User: The target is a lipase from Gammaproteobacteria, and the binder is a 94-residue minibinder.

Target sequence: MALEKGIAELVREFIDAGRPSSREQNIDDRRRGYLASTVLAGEQEKRVQVEDIELDGMAFRVVSPLNASGALPAIIYYHGGCFISGGFATHDHQLRQLAYHSGCRVIAVQYRLAPEHTFPAAHDDAERGALIIHRRAEQLGIDASRITLAGDSAGGHLALVTALRLKTAQAWQPAQLVLIYPMLDATASMKSYIDNGKDYIITEDYPAQRL
Starting binder: GIRGLSPEEIEFLREQSKELGKLIIVIKADGKVIPFEMRIAMRVMELPEVTEEDRKRFERELLEEFKDDDVEGIMTIFTPKGEAIEVRFVSRAR

Folding the sequences together gives this model.
Amino acid sequence: MALEKGIAELVREFIDAGRPSSREQNIDDRRRGYLASTVLAGEQEKRVQVEDIELDGMAFRVVSPLNASGALPAIIYYHGGCFISGGFATHDHQLRQLAYHSGCRVIAVQYRLAPEHTFPAAHDDAERGALIIHRRAEQLGIDASRITLAGDSAGGHLALVTALRLKTAQAWQPAQLVLIYPMLDATASMKSYIDNGKDYIITEDYPAQRL
Amino acid sequence: GIRGLSPEEIEFLREQSKELGKLIIVIKADGKVIPFEMRIAMRVMELPEVTEEDRKRFERELLEEFKDDDVEGIMTIFTPKGEAIEVRFVSRAR
């Protein structure tokens, strides 16, 4: 609650204070470049099962170790990409490796991205995804008492914020957090998020509202 | 090399780990073996409690596991008791 309010206030203050030039890359080009850089990271681990599903209006990629029986510990994973890029495809390699080496069922959350959906859309989806996964633990074949929240970069930020929101809401609590290169510098994280949104608002379809 | 967390980041995460009452594990790694950071994360998830002896044992185990890899990493473990335990490791393939 306090962290979320602090972040929202910083974003609003930064937007109101003015901006530098809007000569940055087109969002589609940035998304394509990110995908290309991550897809070429290495060979795809094939000794896992991958299933894309929809639960309660949200999309998830479920990556499971082969020959699993009974309820498994789980990892809810939030991909990086500065809140403007990334998805199942950019992180498929990492998700497969994580499931294979951990023996956990790994569940990636498809959260909404800027500039199409501004703050706090990604944060709300990260929390909603965590609530859905926990509520449907039996259906997903996971042990609800052994769920880790994890993510890289922007996804690490989302994992942390989600844990805090779940605690504030008196919902369930993860067993632990694993944060990989997390975005923790609120100024740097907010500046990157705002700059990409500002550039796309000024030049294209990003909503031109002050929050 | 790999830079660790800043003093400000350490204090922030120390507070969040205490507030949540949960381990927070931060991984920063660089290496040519994929995905190095994911394998590290999974080893820590099996620890029921992290002591200085656990840190030394874990560091030794990581170095042995990755002895044939060219990797550098820093893992920082924040405990609900307010501890920040840094494990730094470097392995060069021979």
């Amino acid at each position: 609650m306090a962290l979320e309010k602090g972040i929202a206030e910083l974003v609003r203050e930064f937007i109101d204070a003015g901006r530098p030039s809007s000569r940055e890359q087109n969002i589609d080009d940035r998304r394509r470049g990110y995908l290309a850089s991550t897809v070429l990271a290495g060979e795809q681990e094939k000794r896992v099962q991958v299933e894309d599903i929809e639960l309660d209006g949200m999309a998830f990629r479920v990556v499971s170790p082969l020959n699993a029986s009974g309820a498994l510990p789980a990892i809810i994973y939030y991909h990086g990409g500065c809140f403007i890029s990334g998805g199942f495809a950019t992180h498929d390699h990492q998700l497969r490796q994580l499931a294979y080496h951990s023996g956990c069922r790994v569940i990636a959350v498809q959260y909404r991205l800027a500039p199409e959906h501004t703050f706090p859309a990604a944060h709300d989806d990260a929390e909603r995804g965590a609530l859905i996964i926990h509520r449907r633990a039996e259906q997903l074949g996971i042990d609800a008492s052994r769920i880790t929240l994890a993510g890289d970069s922007a996804g690490g930020h989302l994992a942390l914020v989600t844990a805090l929101r779940l605690k504030t809401a008196q919902a369930w609590q993860p067993a632990q957090l694993v944060l990989i290169y997390p975005m923790l510098d609120a100024t740097a994280s907010m500046k990157s998020y705002i700059d990409n949104g500002k550039d796309y608002i000024i030049t294209e379809d990003y909503p031109a509202q002050r929050l | 090399g790999i830079r660790g967390l800043s003093p400000e980041e350490i204090e922030f995460l120390r507070e969040q780990s205490k507030e949540l009452g949960k381990l927070i594990i931060v991984i920063k790694a660089d290496g040519k073996v994929i995905p190095f950071e994911m394998r590290i994360a999974m080893r820590v998830m099996e620890l029921p409690e992290v002591t200085e002896e656990d840190r030394k044992r874990f560091e030794r185990e990581l170095l042995e596991e990755f002895k044939d890899d060219d990797v550098e990493g820093i893992m920082t473990i924040f405990t609900p008791k307010g501890e920040a335990i840094e494990v730094r490791f470097v392995s060069r393939a021979r």

Structures and outcomes alike are computed, not measured: each effect is read from a predicted complex and judged at its interface. In the first round, the mutation is p.Leu23Pro. Binder Leu23 sits in the loop before strand 1, and its backbone pairs with the backbone of target Leu177. Is the change predicted to compromise binding relative to the starting design?

Expert: Yes, severely. The prediction no longer settles on a trustworthy placement, so there are no new contacts to read. Proline is stiff and lacks a backbone N-H, which may matter here, but the cause stays open. The starting design remains the best.

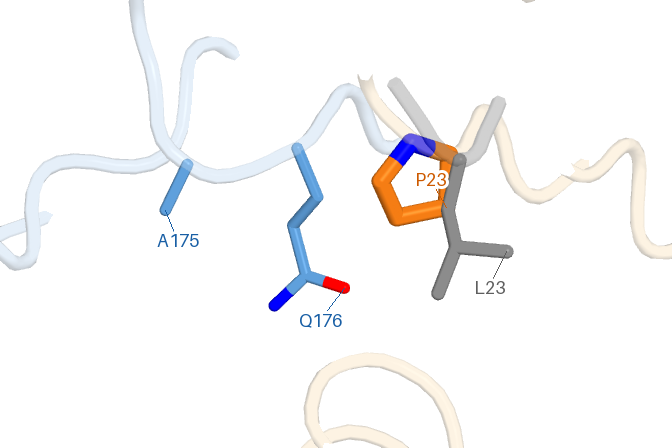
Binder p.Leu23Pro laid onto the earlier design's pose, old side chain gray, new one orange, with target Ala175 and Gln176 in blue. Throughout, dashed lines are the polar contacts of just the one model drawn; some don't hold up in repeat predictions, and the text doesn't count them.

User: Next, p.Ile27Met, on the starting design. Ile27 is in strand 1, and its backbone pairs with target Leu179 and Tyr181. How should this mutation be evaluated?

Expert: It probably matches the starting design, which is kept. Met27 holds both backbone pairings and rests its side chain on target Ile180. One nonpolar side chain replaces another, which plausibly explains the small effect.

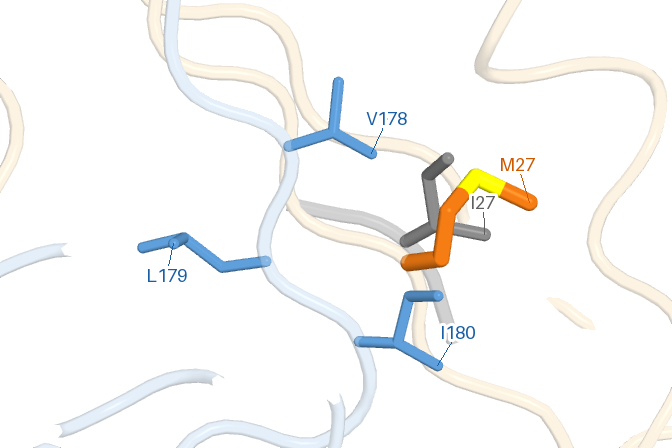
Binder p.Ile27Met near target Val178, Leu179 and Ile180.

User: True or false: p.Glu19Met + p.Ile24Phe + p.Ala29Lys would boost the binder's predicted affinity. In helix 1, Glu19 lies against target Lys167 and hydrogen-bonds to it through its backbone. In strand 1, Ile24 sits on target Leu177 and Leu179, while Ala29's backbone hydrogen-bonds to target Tyr181.

Expert: False; predicted affinity goes down by a large margin, and the starting design stays in place. No reliable placement emerges for the trio. Losing Glu19's negative charge beside a lysine may hurt, but this round can't separate the three mutations.

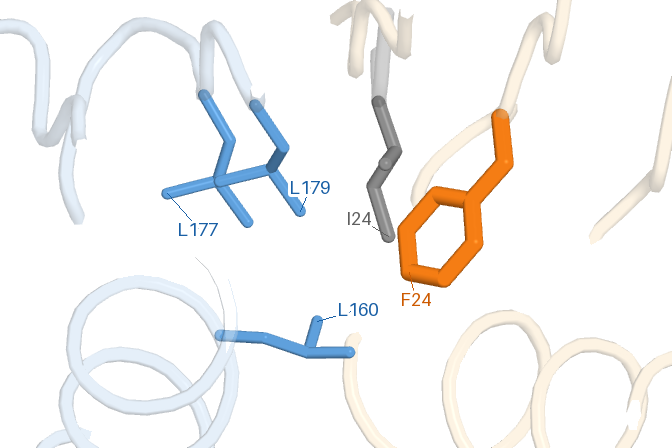
Binder p.Ile24Phe, from the triple mutant, near target Leu160, Leu177 and Leu179.

User: Now p.Ile24Trp + p.Ile25Val + p.Ala29Trp, all in strand 1. Ile24 and Ala29 have the contacts just described. Ile25 pairs through its backbone with target Leu177 and Leu179, and its side chain meets Val178. Would this compromise predicted binding relative to the best design so far?

Expert: Yes, by a wide margin, so the starting design is still the one to build on. The model again gives no dependable docking. Two small or medium side chains become tryptophans, and that added bulk is a possible reason, though the blame can't be divided.

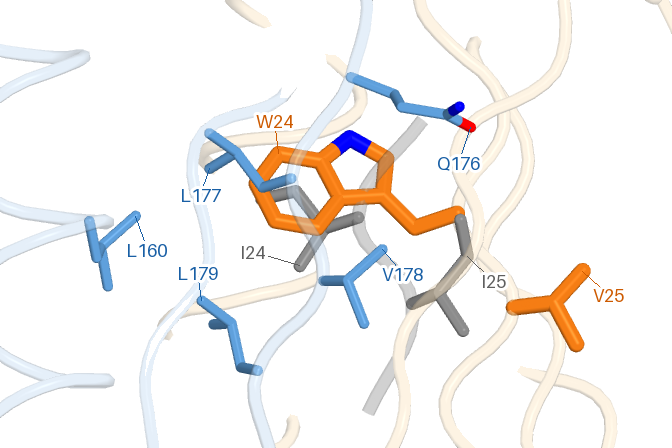
Binder p.Ile24Trp and p.Ile25Val laid onto the earlier design's pose, near target Leu160, Gln176, Leu177, Val178 and Leu179.

User: Evaluate p.Leu5Phe + p.Glu19Lys + p.Ile24Phe. Leu5, in the N-terminal loop, only grazes target Leu184. Glu19 lies on target Lys167, and Ile24 on Leu177 and Leu179.

Expert: It probably underperforms the starting design heavily, so nothing is carried forward. The predicted complex is too uncertain to interpret. Lys19 would bring a positive charge towards Lys167, a likely penalty, but the mutations arrive together.

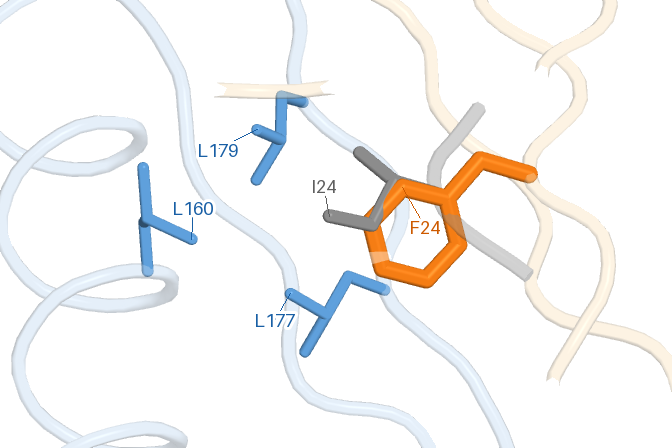
Binder p.Ile24Phe, from the triple mutant, laid onto the earlier design's pose near target Leu160, Leu177 and Leu179.

User: True or false: p.Ile24Phe alone, on the starting design, would boost predicted affinity? The old side chain is the isoleucine resting on target Leu177 and Leu179.

Expert: False; predicted affinity drops sharply, and the starting design is retained. Once more there is no placement to trust. This round isolates the mutation: Phe24 is damaging by itself. Phenylalanine is larger and aromatic, so a poor fit at this spot is a reasonable inference.

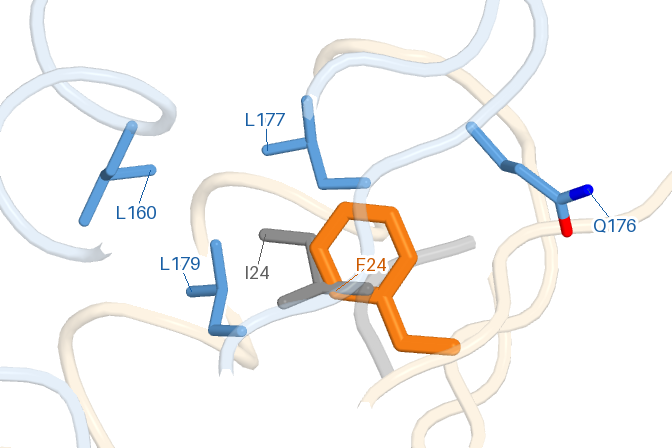
Binder p.Ile24Phe laid onto the earlier design's pose, near target Leu160, Gln176, Leu177 and Leu179.

User: And p.Leu5Phe alone, where the leucine only grazes target Leu184? Does it compromise predicted binding?

Expert: No, it is expected to match the starting design, which stays the reference. Phe5 makes a firmer contact with Leu184, as a larger nonpolar side chain might. The pose also shifts: in helix 2, Met38 gains target Ile75 and Val178 but loses Ile180, Met42 trades Leu98 for Cys104, and Met45 loses Thr148.

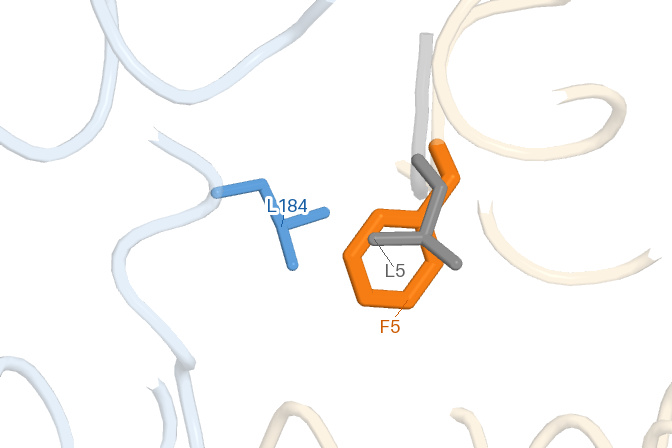
Binder p.Leu5Phe near target Leu184.

User: How does p.Leu23Arg + p.Ile25Val + p.Pro35Phe rate? Leu23 and Ile25 contribute backbone pairing with target Leu177, Ile25 also reaches Val178 and Leu179, and Pro35 in helix 2 touches Gln97.

Expert: It probably underperforms by a large margin, and the starting design is kept. No credible interface is predicted, so the contacts don't show which of the three mutations does the harm.

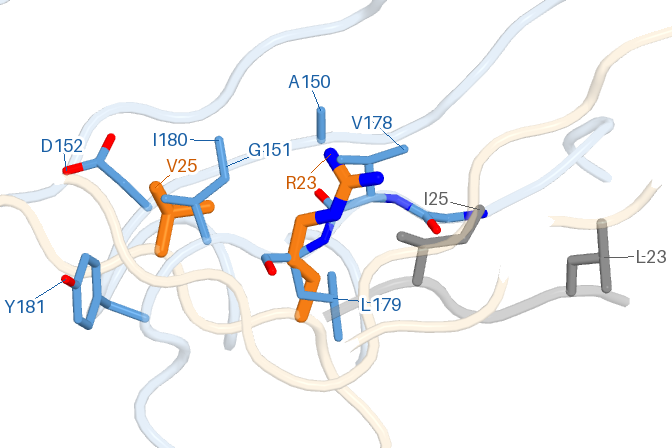
Binder p.Leu23Arg and p.Ile25Val laid onto the earlier design's pose, near target Ala150, Gly151, Asp152, Leu177, Val178, Leu179, Ile180 and Tyr181.

User: True or false: p.Phe36Ile would boost predicted affinity? Phe36 is in helix 2 and has no steady contact with the target.

Expert: True, predicted affinity goes up, and the design with Ile36 becomes the best so far. Ile36 has no steady target contact either, and Met42 even loses its contact with target Leu98. The contacts therefore don't explain the gain.

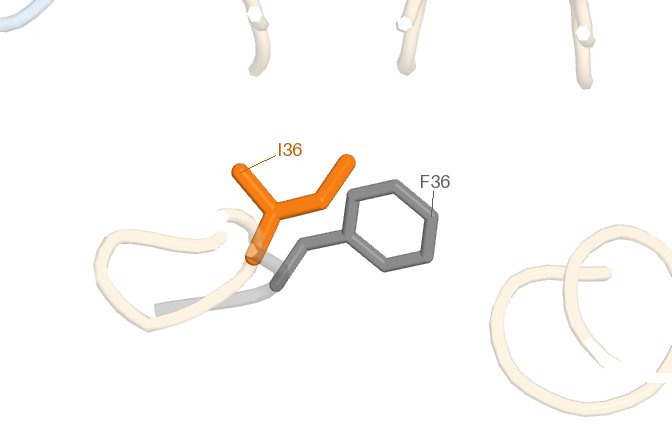
Binder p.Phe36Ile, with no target residue close enough to be drawn.

User: On that Ile36 design, take p.Leu23Pro again. Leu23 still pairs through its backbone with target Leu177. Does the mutation compromise predicted binding here?

Expert: Yes, it does so strongly, and the Ile36 design remains the best. This time there is a pose to read, though a shifted one. Pro23 keeps the pairing with Leu177 and touches Gln176. Lys22 gains Ala175 and Ile34 gains Gln94, while Ile25 loses Val178 and Pro35 loses Gln97. Those last losses may contribute, but the contacts don't fully account for so large a drop.

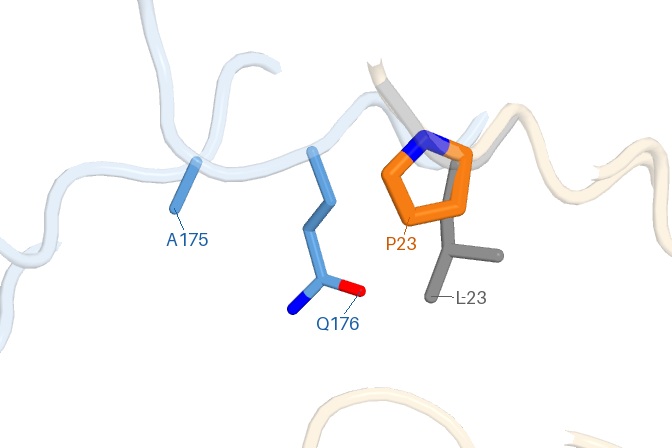
Binder p.Leu23Pro, on the Ile36 design, near target Ala175 and Gln176.

User: Evaluate p.Ala29Ile on the Ile36 design. Ala29, in strand 1, hydrogen-bonds to target Tyr181 through its backbone.

Expert: It probably matches the best design so far, which doesn't change. Ile29 keeps that hydrogen bond. Since the backbone makes it, a different nonpolar side chain may simply matter little.

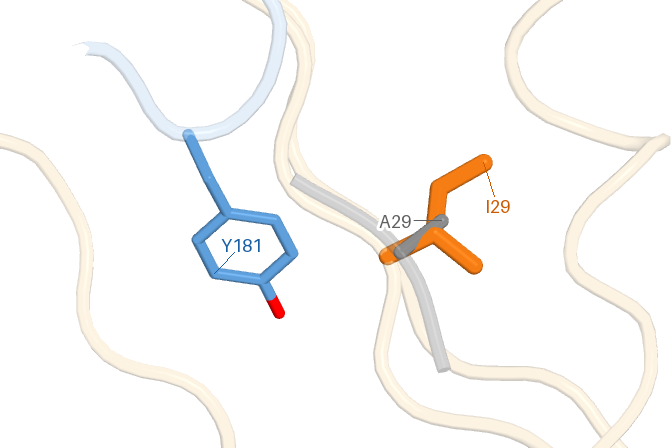
Binder p.Ala29Ile near target Tyr181.

User: True or false: p.Lys22Val + p.Leu23Pro + p.Gly31Lys would boost predicted affinity over the Ile36 design? Lys22 touches target Pro174, Leu23 pairs with Leu177, and Gly31, at the start of helix 2, has no steady contact.

Expert: True, and the predicted gain is large; all three mutations are carried forward with Ile36. Val22 now rests on target Ala175 and Gln176. Pro23 keeps the Leu177 pairing and adds Gln176, while Lys31 only skims Thr38 and Ala41. Elsewhere, Phe12 and Gln16 reach Lys191, and Glu46 forms a salt bridge with Arg146. Val22 may suit this loop by being nonpolar, but the credit belongs to the set: Pro23 without these partners is predicted to be harmful.

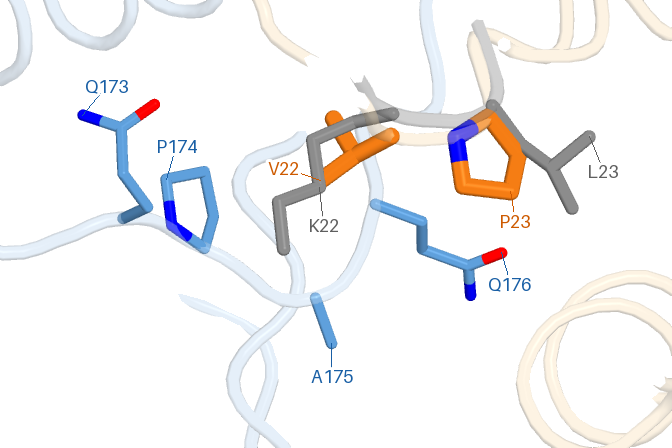
Binder p.Lys22Val and p.Leu23Pro near target Gln173, Pro174, Ala175 and Gln176.

User: Building on that design, does p.Val26Trp + p.Ala29Arg + p.Met38Trp compromise predicted binding? Val26 touches target Pro182, Ala29's backbone bonds to Tyr181, and Met38 lies on Ile75, Leu98 and Val178.

Expert: Yes, it is predicted to be plainly worse, so the best design so far stands. Trp26 keeps Pro182, and Trp38 even adds Ala150 and Ile180. Arg29, however, loses the hydrogen bond to Tyr181, and Ile34 loses Ile180. The lost hydrogen bond is a plausible cost, but the three effects aren't separated.

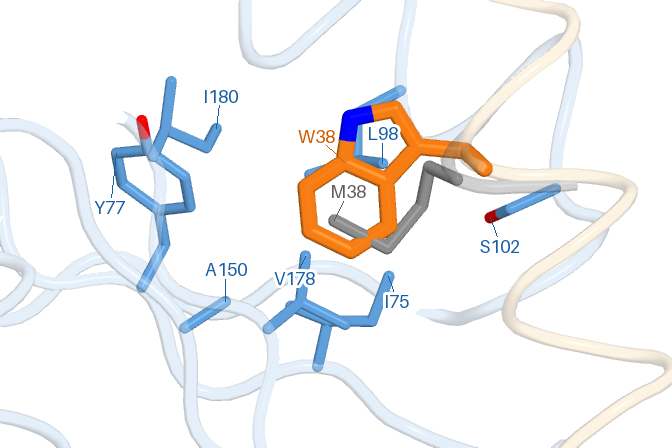
Binder p.Met38Trp near target Ile75, Tyr77, Leu98, Ser102, Ala150, Val178 and Ile180.

User: How about p.Gln16Tyr? Gln16, in helix 1, sits against target Leu160 and Lys191.

Expert: It probably matches the best design so far, which is kept. Tyr16's side chain hydrogen-bonds to the backbone of target Leu160 and also touches Leu164, Thr187 and Lys191. Meanwhile Phe12 loses Leu160, and Val22 loses Ala175 and Gln176. Those losses may offset the gains.

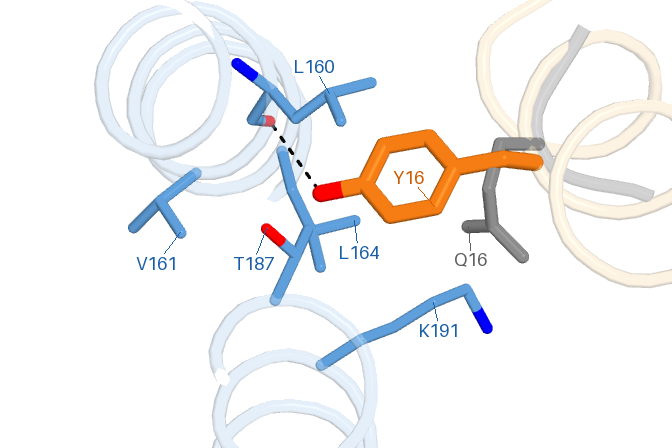
Binder p.Gln16Tyr near target Leu160, Val161, Leu164, Thr187 and Lys191.

User: True or false: p.Leu5Gln + p.Ile27Phe + p.Arg39Leu would boost predicted affinity? Leu5 grazes target Leu184. Ile27 touches Val178 and Ile180 and pairs with Leu179 and Tyr181. Arg39, in helix 2, lies on His101.

Expert: False; predicted affinity goes down, plainly though not drastically, and the best design is unchanged. Gln5 has no steady contact, Phe27 keeps its backbone pairings but loses Ile180, and Leu39 merely brushes His101 and Ser102. Phe12 also loses Thr187, Ala188 and Lys191. Weaker nonpolar contact is a fair inference, with no single culprit.

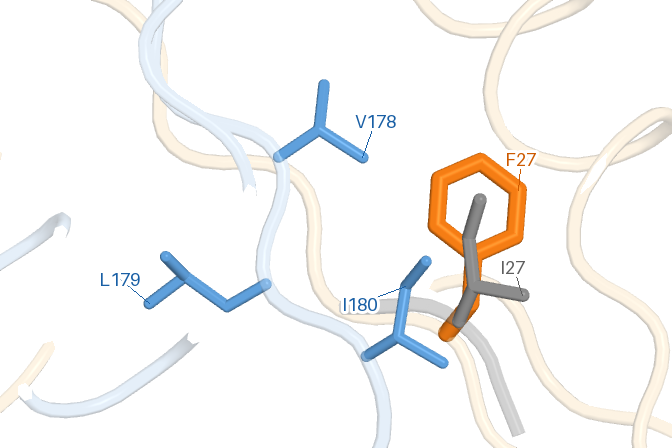
Binder p.Ile27Phe near target Val178, Leu179 and Ile180.

User: Does p.Glu8Asp + p.Met38Glu + p.Met45Glu compromise predicted binding? Glu8, in helix 1, has no steady contact. In helix 2, Met38 lies on target Ile75, Leu98 and Val178, and Met45 on Ala175 and Gln176.

Expert: Yes, severely; the best design so far holds. The pose shifts, Glu38 moves to target Pro73, Cys104 and the Gln176 region, and Glu45 has no steady contact. Asp8 still touches nothing. Putting acids where methionines met a largely nonpolar surface is the likely problem, though the two glutamates weren't tried apart.

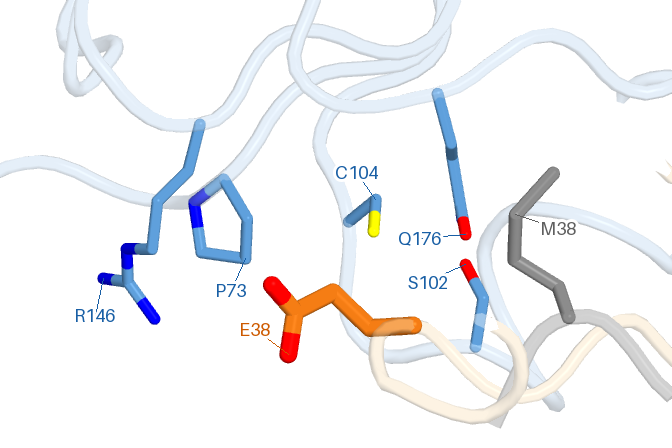
Binder p.Met38Glu, with the old binder laid onto the new pose, near target Pro73, Ser102, Cys104, Arg146 and Gln176.

User: Which design is the best overall?

Expert: The one carrying p.Lys22Val + p.Leu23Pro + p.Gly31Lys + p.Phe36Ile, predicted to be far better than the start.

Best design: GIRGLSPEEIEFLREQSKELGVPIIVIKADKKVIPIEMRIAMRVMELPEVTEEDRKRFERELLEEFKDDDVEGIMTIFTPKGEAIEVRFVSRAR

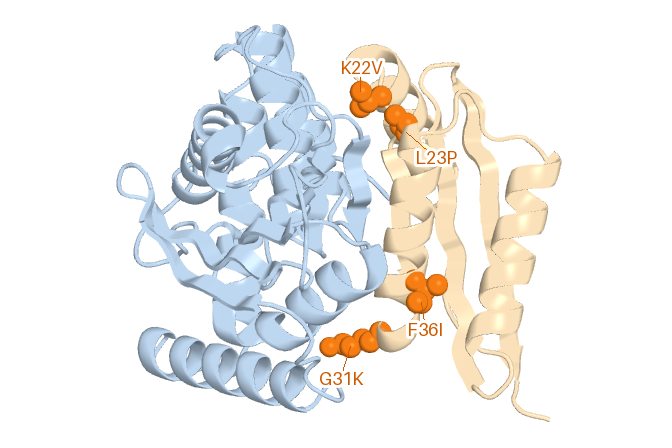
The whole final complex, target pale blue and binder pale orange, with the side chains that differ from the start as orange spheres.

User: So what does this target want from a binder?

Expert: The predictions favor a strand flanked by two helices. Strand 1, residues 24 to 29, should keep its backbone pairing along target Leu177 to Tyr181. Position 24 wants isoleucine: phenylalanine fails there alone, and tryptophan fails in company. Position 27 accepts isoleucine or methionine, with phenylalanine doubtful. Position 29 tolerates alanine or isoleucine, while lysine, arginine and tryptophan appear only in losing sets.

Helix 1 needs nonpolar side chains at Phe12, Leu13 and Leu20 to cover target Leu160, Leu164 and Leu184. Position 16 takes glutamine or tyrosine. Glu19 suits nearby Lys167 and Lys191, though its replacements were never tested alone.

Helix 2 wants nonpolar, flexible side chains at Met38, Met42 and Met45, facing target Ile75, Val178 and their neighbors. Acids at 38 and 45 are best avoided, and Glu46 is better placed, near Arg146. Position 36 favors isoleucine over phenylalanine, for reasons the contacts don't reveal.

In the loop, Val22 and Pro23 are favored together with Lys31. Pro23 without those partners is best avoided, a reminder that a mutation's predicted value can depend on its company.